# A nanobody against an antibiotic biosynthesis monooxygenase

The surface covered by this nanobody lies near the C-terminus of its target, an antibiotic biosynthesis monooxygenase from Pseudomonadota. It consists of a helical stretch, a short connection and a β-strand whose edge is available for backbone hydrogen bonds.

Target sequence: MIAVIATITLREHSRDAFLQRMKQLVPLVLEEEGCIEYGPYIDIDAPAGKFDQDANSVIMIERWESEAHLQAHSVAAHMQAYRQDVACWVVSVSLRVLEQA

Starting nanobody: QVQLVESGGGLVQAGGSLRLSCAASGFTFGIYRMGWYRQAPGKEREFVAAINEGDGSTYYADSVKGRFTISRDNAKNTVYLQMNSLKPEDTAVYYCAVEAWERGPHLIYRIYWGQGTQVTVSS

Backbone model:
Amino acid sequence: MIAVIATITLREHSRDAFLQRMKQLVPLVLEEEGCIEYGPYIDIDAPAGKFDQDANSVIMIERWESEAHLQAHSVAAHMQAYRQDVACWVVSVSLRVLEQA
Amino acid sequence: QVQLVESGGGLVQAGGSLRLSCAASGFTFGIYRMGWYRQAPGKEREFVAAINEGDGSTYYADSVKGRFTISRDNAKNTVYLQMNSLKPEDTAVYYCAVEAWERGPHLIYRIYWGQGTQVTVSS
Repeated sequence: MIAVIATITLREHSRDAFLQRMKQLVPLVLEEEGCIEYGPYIDIDAPAGKFDQDANSVIMIERWESEAHLQAHSVAAHMQAYRQDVACWVVSVSLRVLEQA
Repeated sequence: QVQLVESGGGLVQAGGSLRLSCAASGFTFGIYRMGWYRQAPGKEREFVAAINEGDGSTYYADSVKGRFTISRDNAKNTVYLQMNSLKPEDTAVYYCAVEAWERGPHLIYRIYWGQGTQVTVSS
């Protein structure tokens, strides 16, 4: 079992459009073999300065049964379509692939 | 310094052909995918075609399938878009896009864009 943290940095004013597209993607990913957990998260609404906040980021929290399942996910047709659709909004993605300590 | 240089745009009659090229330089990390997007005035930039670095798989927007062909020259880090049977609705600025990753304490994936080349298809 592996965990994935993806920090997606978005162009200014693009996050709402990105998240709307993500709503279409998530159900398809959850149907993939070996997908245990998959979803986007944003910083909570909290008093100024209490927590770090970035209005232009989305964090994906994922769990997969194996690295092989994650590899199959990366080439799935719905992932190709998603990448094409969001490319104009995405600046960068920082990926961490993790095992339980 | 990463640079993307597009060329090959211009004015052409409907039914005509153009070949775009994009030369990529300054990459010190792995290129994952190269491709083309286009943007008509007042519209969002939209996907046209892409080619994966590893297996050479190609992908096309439905609106261009059968008319456009993407290819690459790995030795020159150059991607080409052959555009045949051009229509007035193909009029747009065409942007080269390179999706790449870099080494570090974790993997960082970025999308790099060229300056764009104008394609105008007259009826």

All structures and binding effects described here were computed, and none was measured in a laboratory. Numbering runs sequentially along each chain and follows no antibody scheme.

In the starting model, the binder's CDR3 ran along the target strand from Ser92 to Arg96. Its CDR1 and framework faced the helical stretch from Gln80 to Ala87, with binder Phe47 against target Gln84, and binder Tyr37 and Trp113 against target Ala87. Each variant was made from the current lead, initially the starting nanobody, and compared with it.

## 1. R110G

R110G underperformed in silico by a wide margin. The binder's Arg110, in CDR3, had rested against Ser92 of the target strand, and with glycine there the complex could not be modelled with confidence. Glycine removes the side chain and loosens the backbone, and either could have unsettled the pairing.

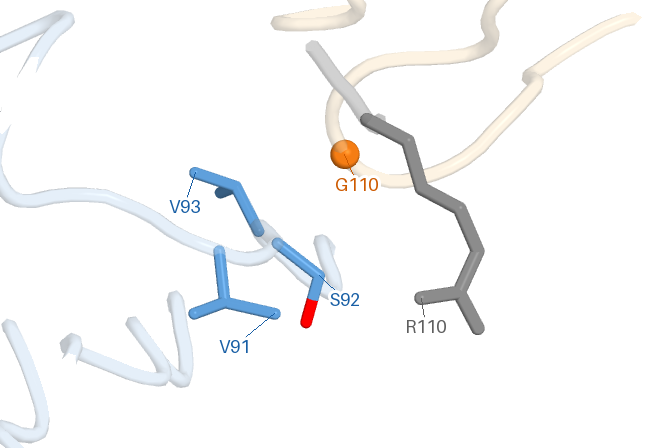
R110G near target Val91, Ser92 and Val93, with the old side chain gray, the new one orange and target residues blue. Each close-up shows one of several predicted models, with close polar atoms joined by dashes; a bond that most other predictions lack is treated as absent in the text.

## 2. R110K

The predicted effect of R110K was negative. Lysine kept the positive charge and much of the length that arginine had laid against target Ser92, yet gave no reliable pose. Charge alone therefore seemed insufficient, and arginine's flat guanidinium group may have mattered too.

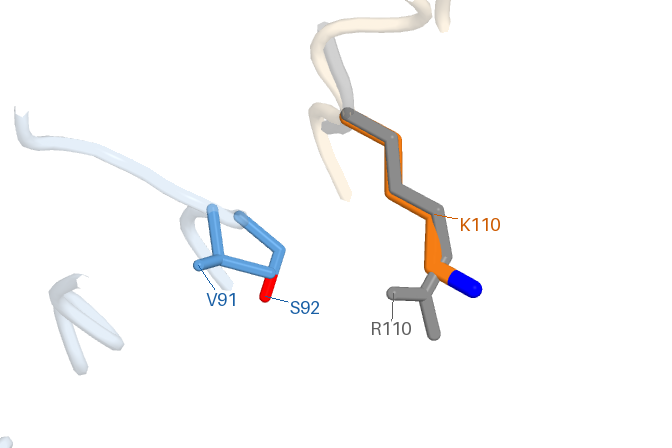
R110K beside target Val91 and Ser92.

## 3. Y109N

Y109N came out far behind in the prediction. The binder's Tyr109, in CDR3, had been hydrogen-bonded to target Val93, main chain to main chain, while the variant's placement was uncertain. Asparagine can make the same bond in principle, but its low preference for β-structure may have counted against it.

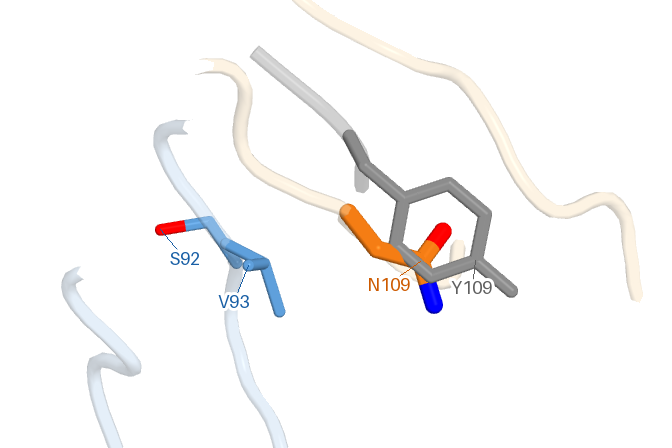
Y109N laid onto the earlier design's pose, with target Ser92 and Val93.

## 4. H106F

H106F was predicted to be deleterious. In CDR3, the binder's His106 had formed a hydrogen bond to target Ser94 and leaned against Arg96. Phenylalanine kept a ring but lacked the polar nitrogens, a plausible mismatch for these polar neighbours. No dependable binding geometry emerged.

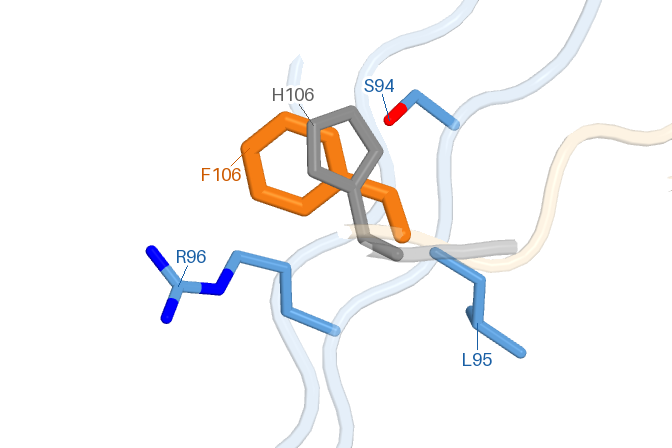
H106F with target Ser94, Leu95 and Arg96.

## 5. L107M

L107M was predicted to be neutral, and the current lead stood. Methionine at this CDR3 position preserved the backbone hydrogen bond that leucine had made with target Leu95. A flexible hydrophobic side chain of similar size apparently served equally well.

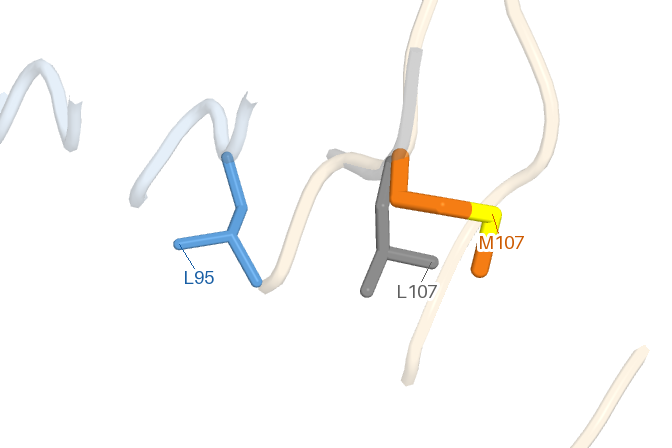
L107M next to target Leu95.

## 6. R110A

The prediction put R110A well behind the current lead. Alanine cut the side chain that had met target Ser92 down to a methyl group, and the docking became uncertain. Since alanine lacks glycine's unusual flexibility, the result pointed to the arginine side chain itself as important.

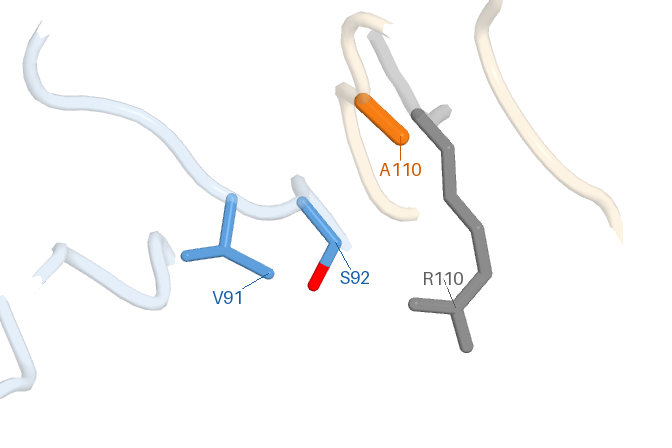
R110A superposed on the earlier design's pose, near target Val91 and Ser92.

## 7. R33S and R110D

Together, R33S and R110D had a strongly negative predicted effect. The binder's Arg33, in CDR1, had hydrogen-bonded to target Gln80 while sitting close to the like charge of target Arg83. Serine removed that charge but shortened the reach, and aspartate put a short acid where Arg110 had contacted target Ser92. The pair gave no trustworthy pose, and their effects could not be separated.

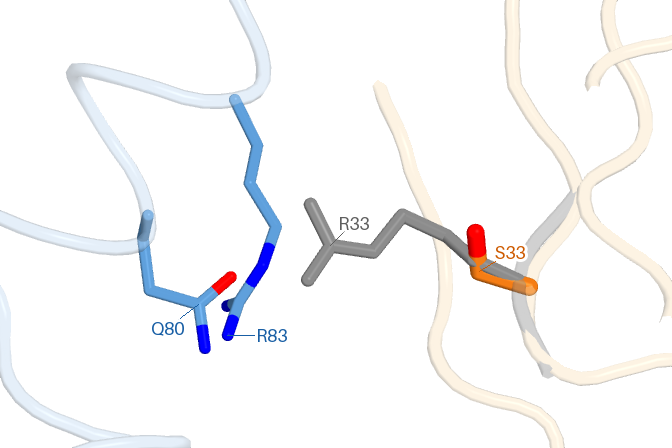
R33S laid onto the earlier design's pose, with target Gln80 and Arg83.

## 8. L107F

L107F underperformed in silico. The backbone bond from the binder's Leu107 to target Leu95 could no longer be confirmed, because the pose was unreliable. Given that methionine had been tolerated, the rigid ring may have been harder to accommodate than an aliphatic chain.

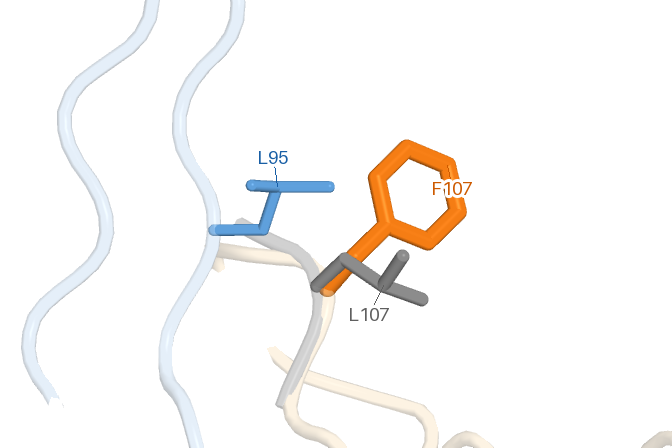
L107F beside target Leu95.

## 9. L107D

L107D also came out behind in the prediction, with no well-defined complex. Aspartate placed a charge where leucine had paired with the hydrophobic target residue Leu95, and it is a poor strand former. With the methionine and phenylalanine results, this suggested a preference for a medium-sized aliphatic residue.

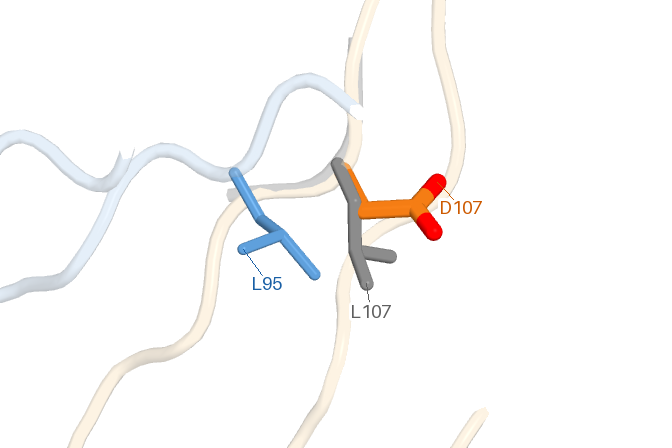
L107D beside target Leu95.

## 10. H106W

H106W was predicted to be strongly deleterious. Tryptophan replaced the histidine that had touched target Ser94 and Arg96, and the nanobody's position was left in doubt. The indole can donate a hydrogen bond, so its bulk or shape was a likelier problem than a complete loss of polarity.

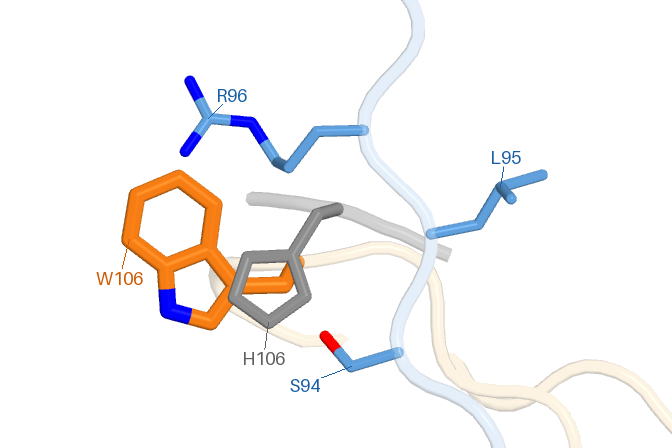
H106W with target Ser94, Leu95 and Arg96.

## 11. H106M

For H106M, the predicted effect was negative. Methionine offered flexibility but no good substitute for histidine's polar ring beside target Ser94 and Arg96, and the model did not settle on a convincing pose. All three replacements were more hydrophobic than histidine, suggesting that a compact polar group suited this spot.

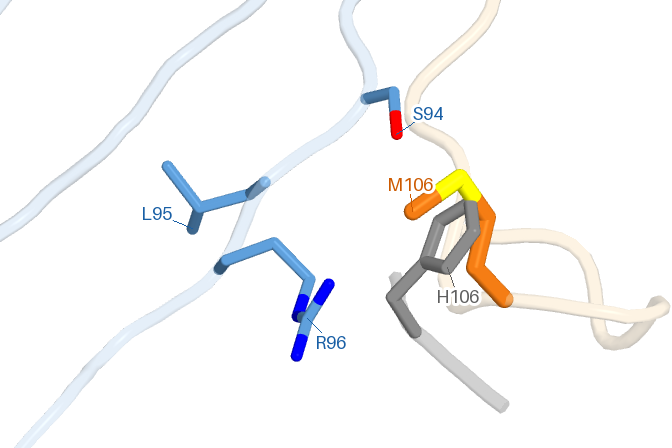
H106M alongside target Ser94, Leu95 and Arg96.

## 12. I111L

I111L fell far behind in the prediction. The binder's Ile111, in CDR3, had nestled against target Ala87, whereas the leucine variant could not be placed reliably. The two residues are isomers, so shape was the likely issue: isoleucine's β-branch may have fitted the small alanine better or helped keep the chain extended.

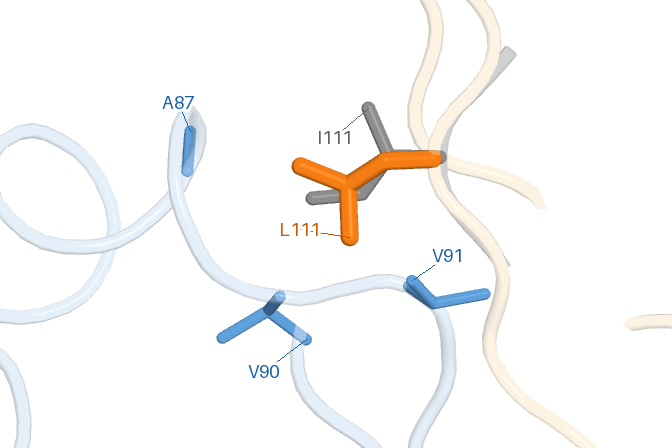
I111L near target Ala87, Val90 and Val91.

## 13. Y109I

Y109I underperformed heavily in silico. Isoleucine is hydrophobic and normally favors strands, yet tyrosine's backbone pairing with target Val93 gave way to an uncertain pose. Strand preference alone thus could not account for this position, and the contacts offered no explanation.

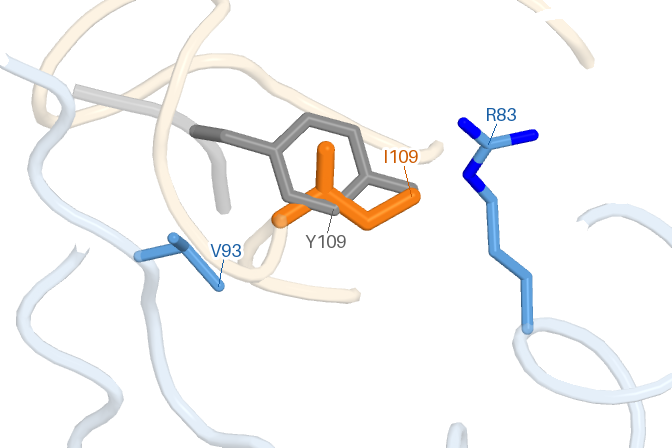
Y109I overlaid on the earlier design's pose, with target Arg83 and Val93.

## 14. I108T

I108T outperformed the starting nanobody in silico and became the current lead. The binder's Ile108, in CDR3, had only grazed target Ser92, Val93 and Ser94. Threonine sat against Ser94 and hydrogen-bonded to it. Elsewhere, binder Arg110 gained contact with target Val91, and binder His106 lost its hydrogen bond to Ser94, which was evidently dispensable here. Threonine keeps the β-branch and adds a hydroxyl, which probably suited this serine-bearing face of the strand.

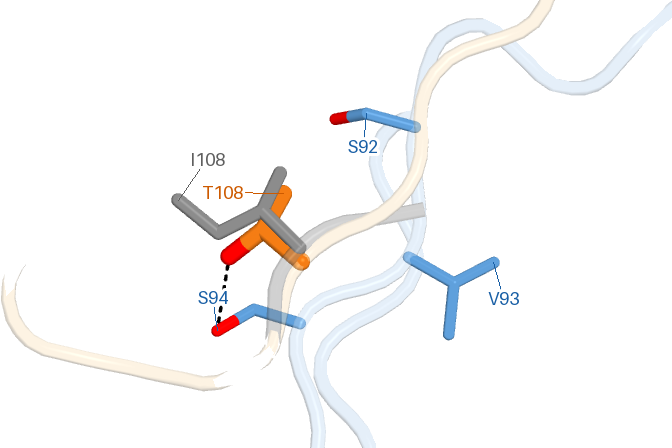
I108T with target Ser92, Val93 and Ser94.

## 15. R33Q

R33Q was predicted to be beneficial and joined I108T in the current lead. Glutamine retained the hydrogen bond to target Gln80 without holding a positive charge near target Arg83, and the binder's neighbouring Tyr32 gained a hydrogen bond to Arg83. The likely advantage was relief of repulsion with no sacrifice of the polar contact.

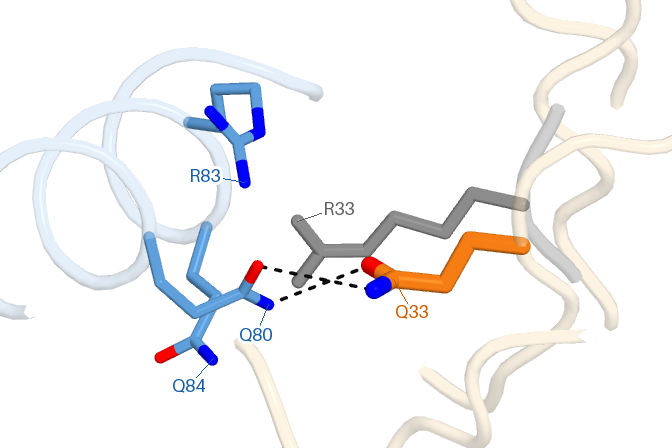
R33Q facing target Gln80, Arg83 and Gln84.

## 16. R110I

The predicted effect of R110I was sharply negative. In the current lead, the binder's Arg110 lay against both target Val91 and Ser92, but isoleucine yielded no credible pose. Hydrophobic bulk apparently could not stand in for a long, charged side chain, consistent with lysine having been the least damaging replacement.

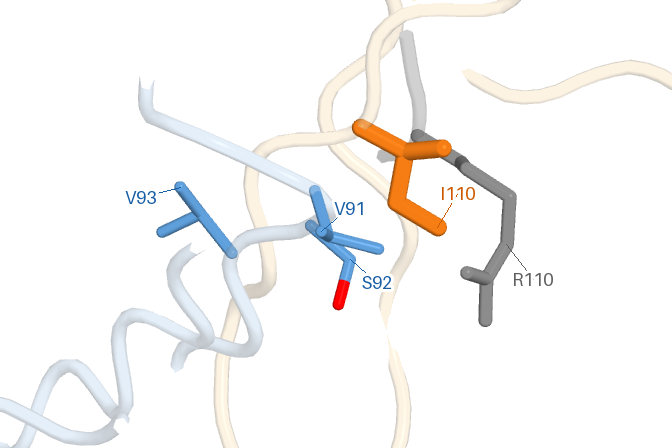
R110I laid onto the earlier design's pose, with target Val91, Ser92 and Val93.

## 17. Y109S

Y109S came out behind the current lead in the prediction. By this stage the binder's Tyr109 both packed against target Val93 and shared a backbone hydrogen bond with it. Serine kept the bond and lost the packing, suggesting that the side chain contributed something beyond the main-chain pairing.

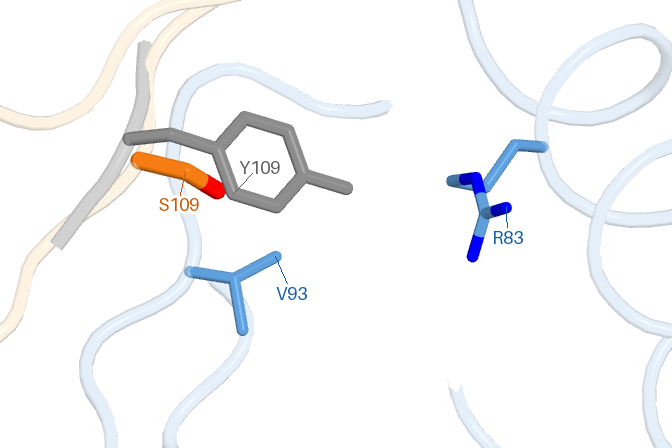
Y109S with target Arg83 and Val93.

## 18. G30F and Y32L

The combination of G30F and Y32L, both in CDR1, was predicted to be neutral and was not carried forward. Binder position 30 made no persistent target contact as glycine or phenylalanine, and leucine gave up Tyr32's hydrogen bond to target Arg83. In CDR3, Trp101 gained contact with target Leu95, while Thr108 lost its bond and packing with target Ser94, and Arg110 lost touch with target Val91. These changes may have offset one another.

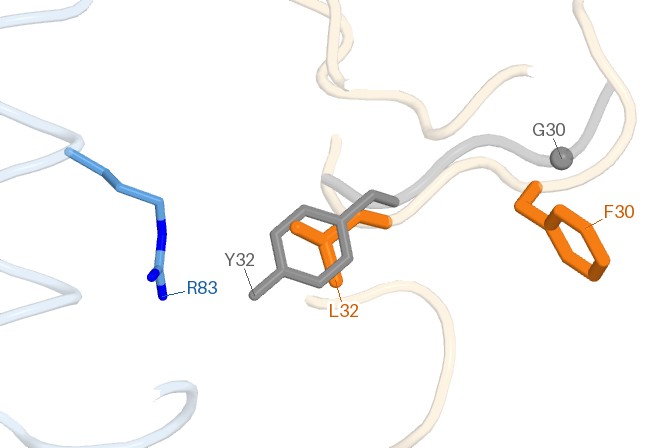
Y32L and G30F, with target Arg83.

## 19. Y32E and Y109L

Y32E with Y109L outperformed the current lead in silico, and both mutations were kept. Glutamate only brushed target Arg83, to which the binder's Tyr32 had hydrogen-bonded. Leucine maintained the backbone bond to target Val93 without tyrosine's packing. Packing was also lost between binder His106 and target Arg96, binder Thr108 and target Ser94, and binder Arg110 and target Val91.

The contacts therefore did not explain the gain. A negative charge near Arg83 might have helped, but neither mutation was tried alone, so neither could be credited.

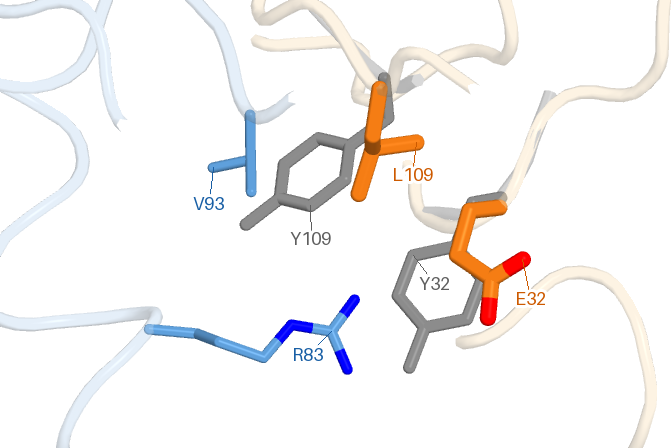
Y109L and Y32E, with target Arg83 and Val93.

## The final design

The best design carried Y32E, R33Q, I108T and Y109L. It came out far ahead of the starting nanobody in the prediction, and its interface was modelled with confidence.

Final nanobody: QVQLVESGGGLVQAGGSLRLSCAASGFTFGIEQMGWYRQAPGKEREFVAAINEGDGSTYYADSVKGRFTISRDNAKNTVYLQMNSLKPEDTAVYYCAVEAWERGPHLTLRIYWGQGTQVTVSS

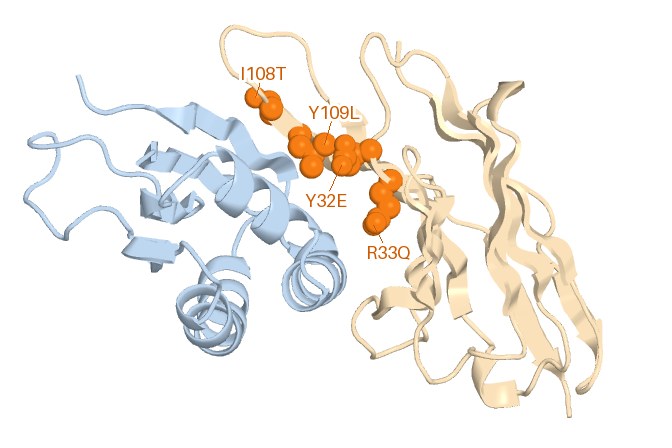
The whole final complex, with the target pale blue, the binder pale orange and the side chains that differ from the start as orange spheres.

## What this target wants from a binder

The predictions favored a CDR3 that paired with the target strand. In the final model, binder Leu107, Leu109 and Ile111 made backbone hydrogen bonds to target Leu95, Val93 and Val91, respectively. Side chains mattered even at these positions. Binder position 107 accepted leucine or methionine, but not phenylalanine or aspartate. Position 109 worked with tyrosine, or with leucine alongside Y32E, while asparagine, isoleucine and serine fared worse. At 111, against target Ala87 and Val90, isoleucine was much preferred to leucine.

The alternating binder positions favored polar residues: threonine at 108 to hydrogen-bond with target Ser94, arginine at 110 against target Ser92, and histidine at 106 over more hydrophobic substitutes. Every variant that replaced Arg110 lost ground.

Along the helix, the predictions favored a neutral hydrogen-bonding residue at binder position 33 for target Gln80, and avoiding positive charge beside target Arg83, which formed a salt bridge with binder Glu99 in the final model. Binder aromatics completed the modelled interface, with Tyr59 against target Gln80, Phe47 against Gln84, Tyr37 and Trp113 against Ala87, and Trp101 against Leu95. These residues and Glu99 were never varied, so their individual importance remained untested.